Student: What surface does this nanobody cover on its target, Arabidopsis thaliana MLP-like protein 43?

The target is AEASSLVGKLETEVEIKASAKKFHHMFTERPHHVSKATPDKIHGCELHEGDWGKVGSIVIWKYVHDGKLTVGKNKIEAVDPEKNLITFKVLEGDLMNEYKSFAFTLQVTPKQGESGSIAHWHLEYEKISEEVAHPETLLQFCVEISKEIDEHLLAEE

The starting binder is QLQLVESGGGLVQAGGSMRLSCAASRNVDFYYGGWHRQAPGKQRELVAKIKNDKTNYADSVKGRFTISRDNTKNTVYLQMNSLKVEDTAVYYCAAIVDENVEFYWGQGTQVTVSS

Predicted structure:
Amino acid sequence: AEASSLVGKLETEVEIKASAKKFHHMFTERPHHVSKATPDKIHGCELHEGDWGKVGSIVIWKYVHDGKLTVGKNKIEAVDPEKNLITFKVLEGDLMNEYKSFAFTLQVTPKQGESGSIAHWHLEYEKISEEVAHPETLLQFCVEISKEIDEHLLAEE
Amino acid sequence: QLQLVESGGGLVQAGGSMRLSCAASRNVDFYYGGWHRQAPGKQRELVAKIKNDKTNYADSVKGRFTISRDNTKNTVYLQMNSLKVEDTAVYYCAAIVDENVEFYWGQGTQVTVSS
């Protein structure tokens, strides 16, 4: 069997009211504040190595997925402030029990001719086996946190 | 370090009421308060939360449970009415306080609803 049969990609879009820069900034400059935006889903983000928002830095995300307390050590793989893009590559943690590789990419684009933005989520992964499900519930998690982060940013102004 | 201590749990008959309290170990203003529960053999679930004076409830408890907070007493409450056997669980308090971004868990308190 070819390794490509285990490689997958999922993506979705979430309409938000916050500006693309503000939404992206939450993940680059102050991810440790995400817990205040969506505390029942993301409990925290800690800087393990490097600096917030810098490529090569390592962060630890603590969250609830599928009813389980989940931890992931992630490298900031890419940041593009002009495209409002950030990629987290999973290095260690609970996802590695099911996936050989996993990366989350967020890119936020302004809506044409109106206020608000679109948050684009892209999950790239390789499953450890055919029995592992595609990460649909993680994609839905990204949708849900996006809506709560949007609400939080609007309340801050 | 801030500690959260739950109290008020115990045994109650179905149809009864019970109030859980979650007290902080020092004077704080709660930014976020939440109650989670874990029944035997089940995953932990959020049952109620309060953030910015806005409350939200799990569908299974809506209309029966009420979360509130009293910053003058450094306490978050869960009023549980019309209790059902399926409400039996360990109930955990969670909080974020205004002074930081840290997420705190309590130790848990058992609620047992008998038929």
């Amino acid at each position: 069997a070819e390794a490509s049969s285990l490689v997958g990609k999922l993506e979705t879009e979430v309409e938000i009211k916050a500006s693309a820069k503000k939404f992206h900034h939450m993940f680059t400059e102050r991810p440790h504040h995400v817990s205040k935006a969506t505390p029942d889903k993301i409990h925290g983000c800690e800087l393990h190595e490097g600096d917030w928002g810098k490529v090569g830095s390592i962060v630890i995300w603590k969250y609830v997925h599928d009813g389980k307390l989940t931890v992931g050590k992630n490298k900031i793989e890419a940041v593009d402030p002009e495209k409002n893009l950030i990629t987290f590559k999973v290095l260690e943690g609970d996802l590695m029990n099911e996936y050989k590789s996993f990366a989350f990419t967020l890119q936020v684009t302004p809506k044409q001719g109106e206020s608000g933005s679109i948050a684009h989520w892209h999950l790239e992964y390789e499953k450890i086996s055919e029995e592992v499900a595609h990460p649909e519930t993680l994609l839905q998690f990204c949708v849900e946190i996006s809506k709560e982060i949007d609400e939080h940013l609007l309340a801050e102004e | 370090q801030l500690q959260l201590v739950e109290s008020g749990g115990g045994l109650v008959q179905a149809g009864g009421s019970m109030r859980l309290s979650c007290a902080a170990s020092r004077n704080v203003d709660f930014y976020y308060g939440g109650w989670h529960r874990q029944a035997p053999g089940k995953q932990r679930e959020l049952v109620a939360k309060i953030k910015n004076d806005k409350t939200n409830y799990a569908d299974s408890v809506k209309g029966r449970f009420t979360i509130s907070r009293d910053n003058t007493k450094n306490t978050v409450y869960l009023q549980m009415n019309s209790l059902k056997v399926e409400d039996t669980a360990v109930y955990y308090c969670a909080a974020i306080v205004d002074e930081n971004v840290e997420f705190y868990w309590g130790q848990g308190t058992q609620v047992t609803v008998s038929s």

Tutor: It covers a helix and loop around target K36, P39 and D40, extending to H43, the loop at G67, and a second helix bearing E151 and H152. Every structure and outcome here is a prediction, with no measurement behind it. Numbering runs sequentially along each chain, without an antibody scheme, and swaps are always in the binder.

Student: Binder Y31 hydrogen-bonds to target H152 and the K36 backbone, while binder K54 forms a salt bridge with target E151. What does Y31W/K54R do?

Tutor: It ranks far worse than the start, which stays the best design so far. The binder cannot be placed reliably, so contacts offer no explanation.

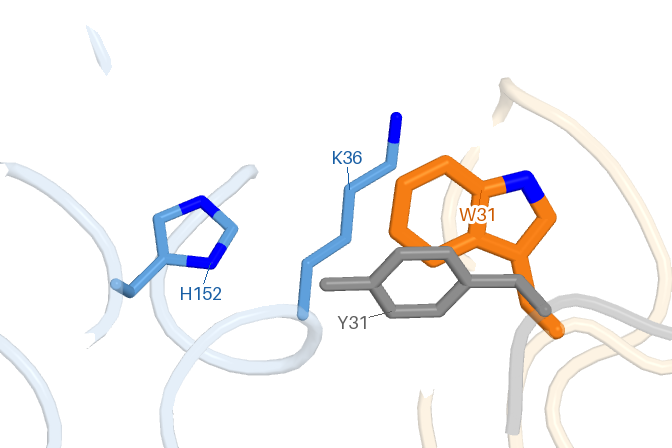
Y31W near target K36 and H152, with the old side chain gray, the new one orange and target residues blue. In every panel, a dashed line is a polar contact in that particular model; the text counts only contacts that most of the models share.

Student: And K51L/F103Y? Both old residues touch target P39; the lysine also hydrogen-bonds to target A37's backbone, and the phenylalanine meets target H43.

Tutor: Predicted affinity is lower. The binding geometry is uncertain, and neither swap can be blamed individually.

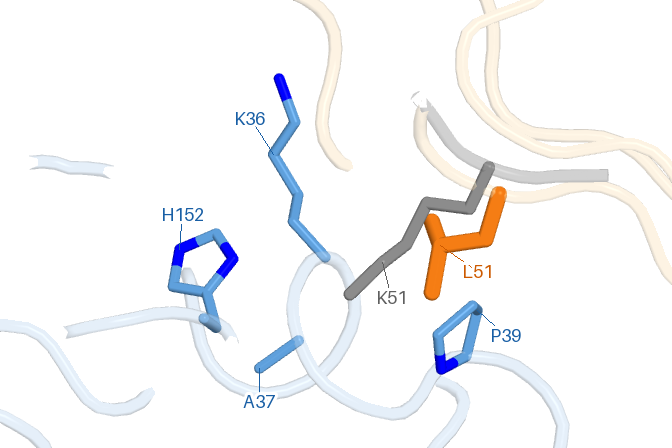
K51L beside target K36, A37, P39 and H152.

Student: What about K51I/K54R, replacing the lysines that reach target A37, P39 and E151?

Tutor: It ranks about level with the start. Isoleucine keeps the contact with target P39, but arginine finds no steady partner, and hydrogen bonds to target A37, H152 and K36 are lost. Nonpolar contact with proline may offset those losses.

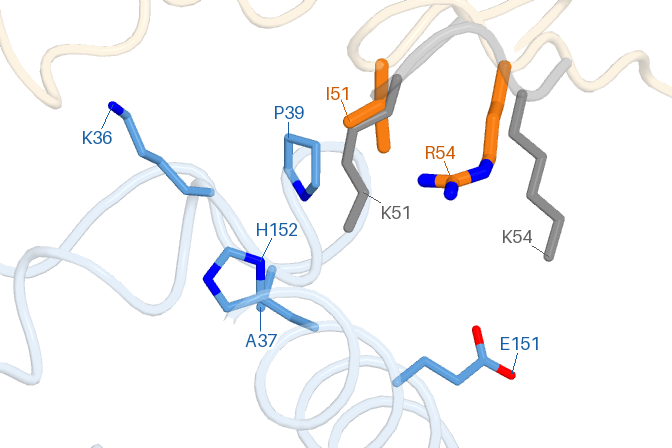
K51I/K54R with target K36, A37, P39, E151 and H152.

Student: Binder I96, in CDR3, lies against target S35 and K36. How does K54R/I96W fare?

Tutor: It underperforms badly in silico. No dependable arrangement emerges; perhaps tryptophan is too bulky to sit against that helix.

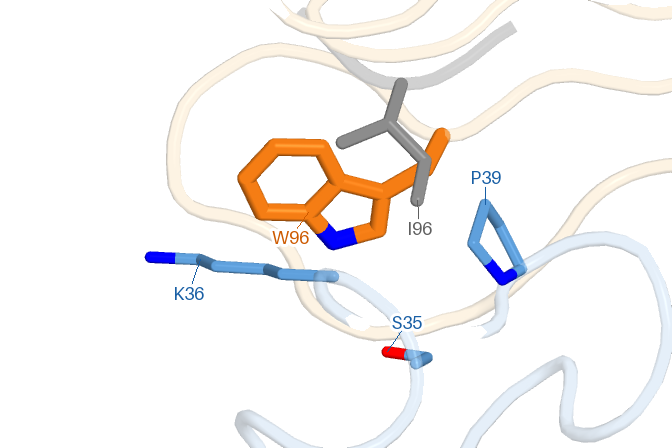
I96W beside target S35, K36 and P39.

Student: And K54R alone, opposite target E151?

Tutor: Predicted affinity is essentially unchanged. Arginine keeps the salt bridge, though binder N100 loses a backbone hydrogen bond to target K36. Either positive side chain seems adequate, which casts suspicion on the tryptophans in those earlier pairings.

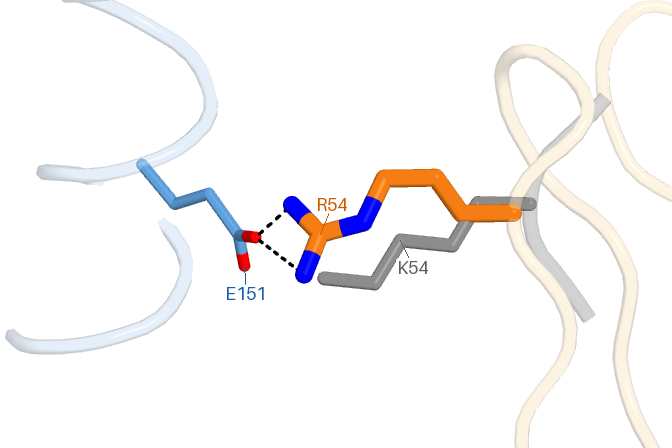
K54R opposite target E151.

Student: What happens with K51L/K54R, at the same CDR2 lysines facing target A37, P39 and E151?

Tutor: It ranks slightly better and becomes the best design so far. Leucine gives up the bond to target A37 but rests against P39, while arginine only grazes target E151. A nonpolar side chain plausibly suits the proline ring.

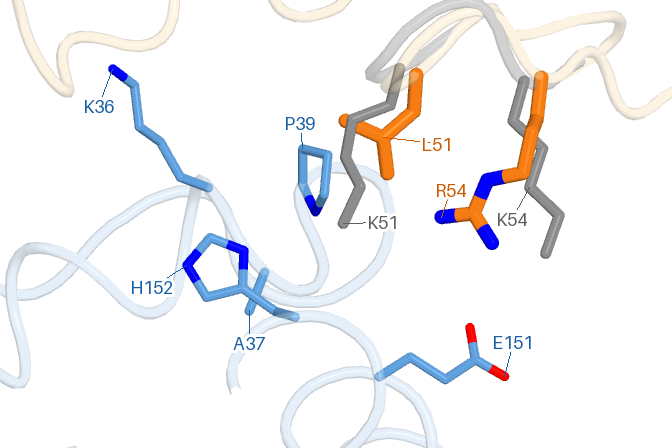
K51L/K54R with target K36, A37, P39, E151 and H152.

Student: From there, what about R54Y/V97W? The old residues just brush target E151 and K36, respectively.

Tutor: Predicted affinity decreases sharply. The binder's placement is unreliable, so lost charge and added bulk are only possible causes.

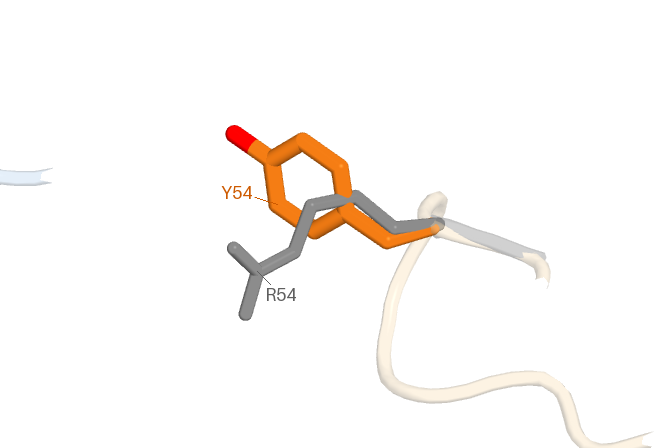
R54Y, with the old binder laid onto the new pose and no target residue near enough to draw.

Student: Binder Y32 and F103 both touch target P39, the latter also target H43. How does Y32H/F103H rank?

Tutor: Far worse, with no trustworthy pose. Smaller, more polar histidines may cover the proline poorly.

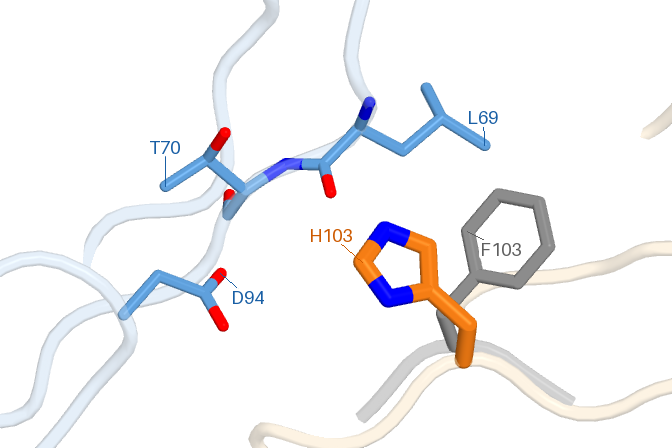
F103H with target L69, T70 and D94, the old binder overlaid on the new pose.

Student: Binder Y31 now contacts target K36, while binder N52 has no steady partner. What does Y31W/N52R do?

Tutor: It outperforms the best design so far in silico, and both swaps carry forward. Tryptophan keeps the packing and backbone hydrogen bond at target K36 and also leans against target H152, which the arginine skims. The larger ring may bridge the helices. However, Y31W/K54R ranks far worse on the starting binder, so any benefit seems to depend on neighbouring residues.

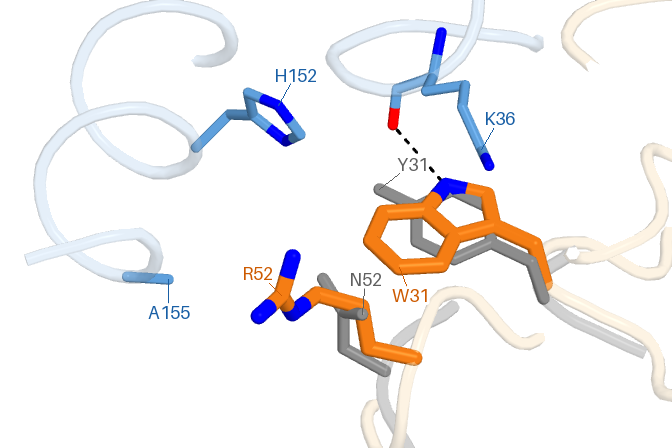
Y31W/N52R beside target K36, H152 and A155.

Student: What about F103Y alone, where the ring meets target P39 and H43?

Tutor: It is expected to hurt. Tyrosine keeps both contacts and adds a hydrogen bond to target H43, while binder Q43 loses its packing against target G67. The new bond may not repay the cost of removing water from the hydroxyl.

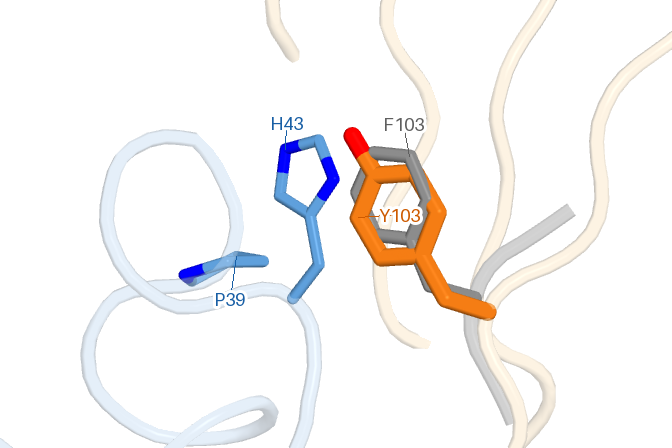
F103Y against target P39 and H43.

Student: Binder R52 lightly touches target H152, and binder R54 now forms a salt bridge with target E151. And R52S/R54H?

Tutor: Predicted affinity is far lower. The complex is poorly defined, but removing two positive charges probably weakens attraction around target E151.

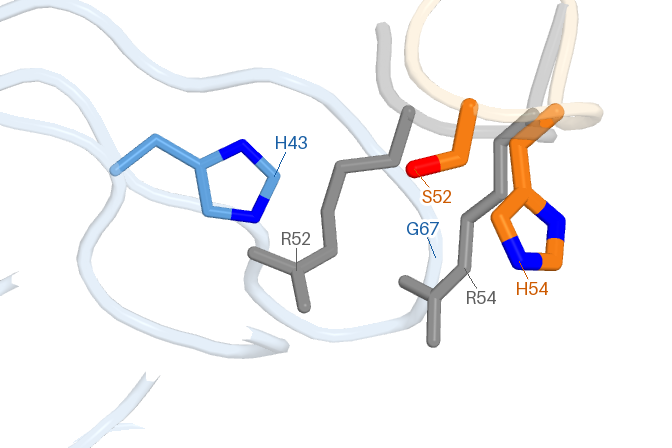
R52S/R54H with target H43 and G67, the old binder overlaid on the new pose.

Student: Binder D29, in CDR1, makes no lasting target contact. Does D29N matter?

Tutor: Predicted affinity increases, making this the best design so far. Asparagine has no steady partner either, so contacts don't explain the gain. Removing a negative charge might help at a distance.

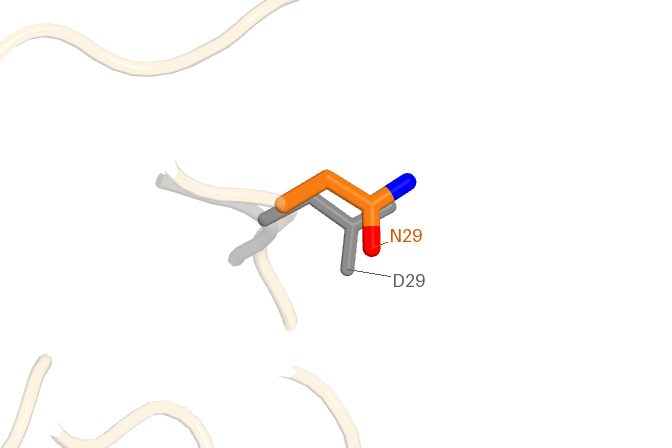
D29N, with no target residue near enough to draw.

Student: Binder V101 nestles against target H32, H33 and K36, with a backbone hydrogen bond to target S35. What of V101S?

Tutor: It ranks about the same and is not kept. Serine retains only the backbone bond and the contact with target H33, and binder F103 slips off target P39. The backbone may matter more here than the side chain.

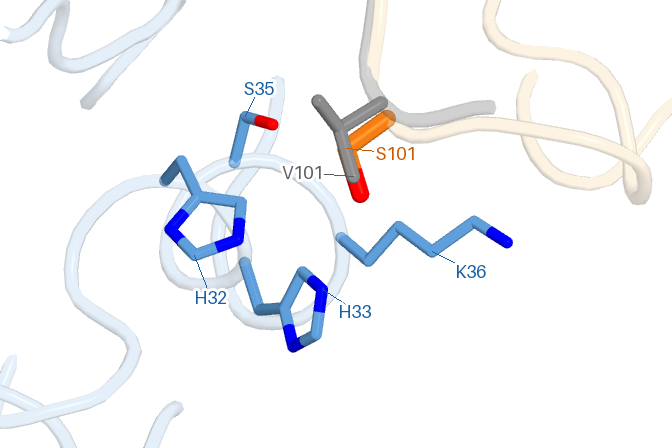
V101S among target H32, H33, S35 and K36.

Student: Binder K49 forms a salt bridge with target D40, near the like-charged target K41, and binder L51 touches target P39. How does K49Y/L51Q do?

Tutor: It ranks far worse. Tyrosine hydrogen-bonds to target D40 and glutamine still meets target P39, but the interface shifts: the framework gains bonds to target L69, while binder W31 and L46 lose target H152 and D40, respectively. The missing salt bridge or the polar amide beside proline could be responsible.

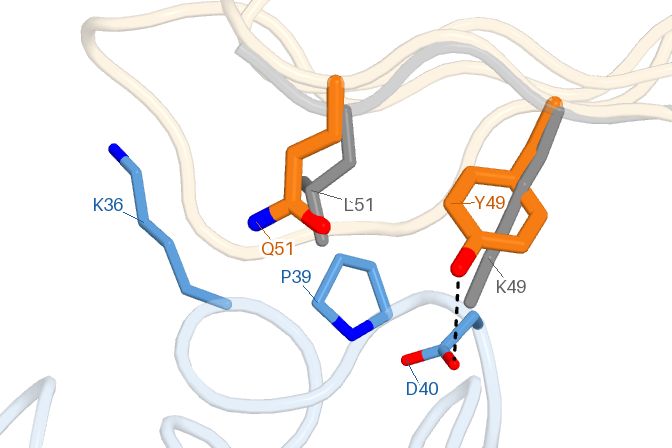
K49Y/L51Q with target K36, P39 and D40, the old binder overlaid on the new pose.

Student: And V101P, at the valine beside target H32, H33, S35 and K36?

Tutor: It underperforms in silico. Proline keeps those contacts, but binder N100 loses its backbone bond to target K36, and the framework gains contacts at target K68 and L69. K54R loses that same bond without penalty, so proline's constraint on the loop may be the likelier cause.

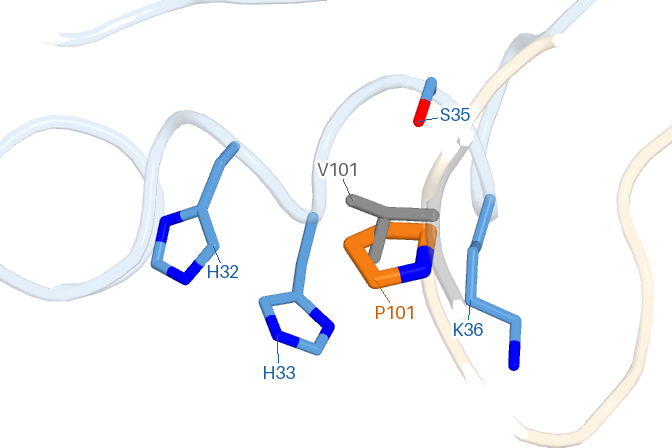
V101P among target H32, H33, S35 and K36.

Student: What about K49R/R54H, at the salt bridges to target D40 and E151?

Tutor: The pair is expected to hurt greatly. No convincing pose appears. Histidine is mostly neutral and arginine may fit differently from lysine, so either bridge could suffer.

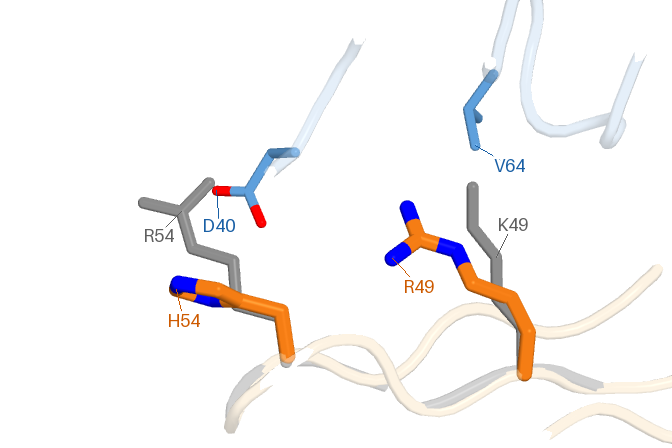
K49R/R54H with target D40 and V64, the old binder overlaid on the new pose.

Student: Which design ranks best overall?

Tutor: The one carrying D29N/Y31W/K51L/N52R/K54R. It ranks far better than the start, and its predicted interface is moderately confident.

Its sequence is QLQLVESGGGLVQAGGSMRLSCAASRNVNFWYGGWHRQAPGKQRELVAKILRDRTNYADSVKGRFTISRDNTKNTVYLQMNSLKVEDTAVYYCAAIVDENVEFYWGQGTQVTVSS

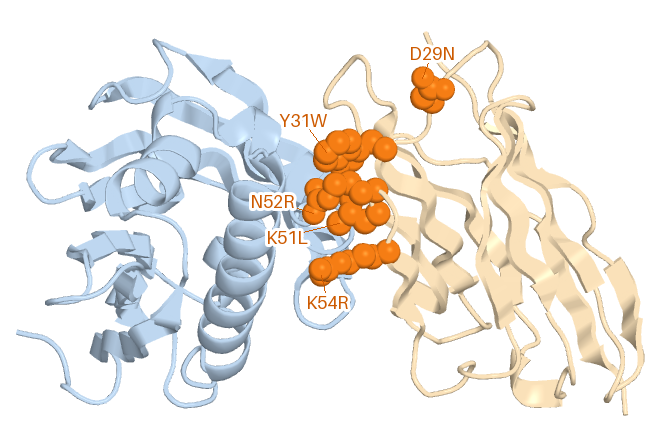
The whole final complex, with the target pale blue, the binder pale orange and side chains that differ from the start as orange spheres.

Student: So what does this target want from a binder?

Tutor: The predictions favor positive charges facing its acidic residues: binder K49 at target D40, and lysine or arginine at binder 54 for target E151. They favor nonpolar or aromatic cover for target P39, from binder Y32, L51 and F103. Binder W31 and R52 are favored together near target H152, as is neutral asparagine over aspartate at binder 29. CDR3 holds target S35 and K36 through backbone hydrogen bonds and binder I96, tolerating valine or serine at binder 101.

They disfavor tyrosine at binder 103 and proline at 101. On the less certain evidence of paired swaps, they also disfavor tryptophan at binder 96 or 97, histidines around target P39, and giving up the positive charge at binder 49 or 54.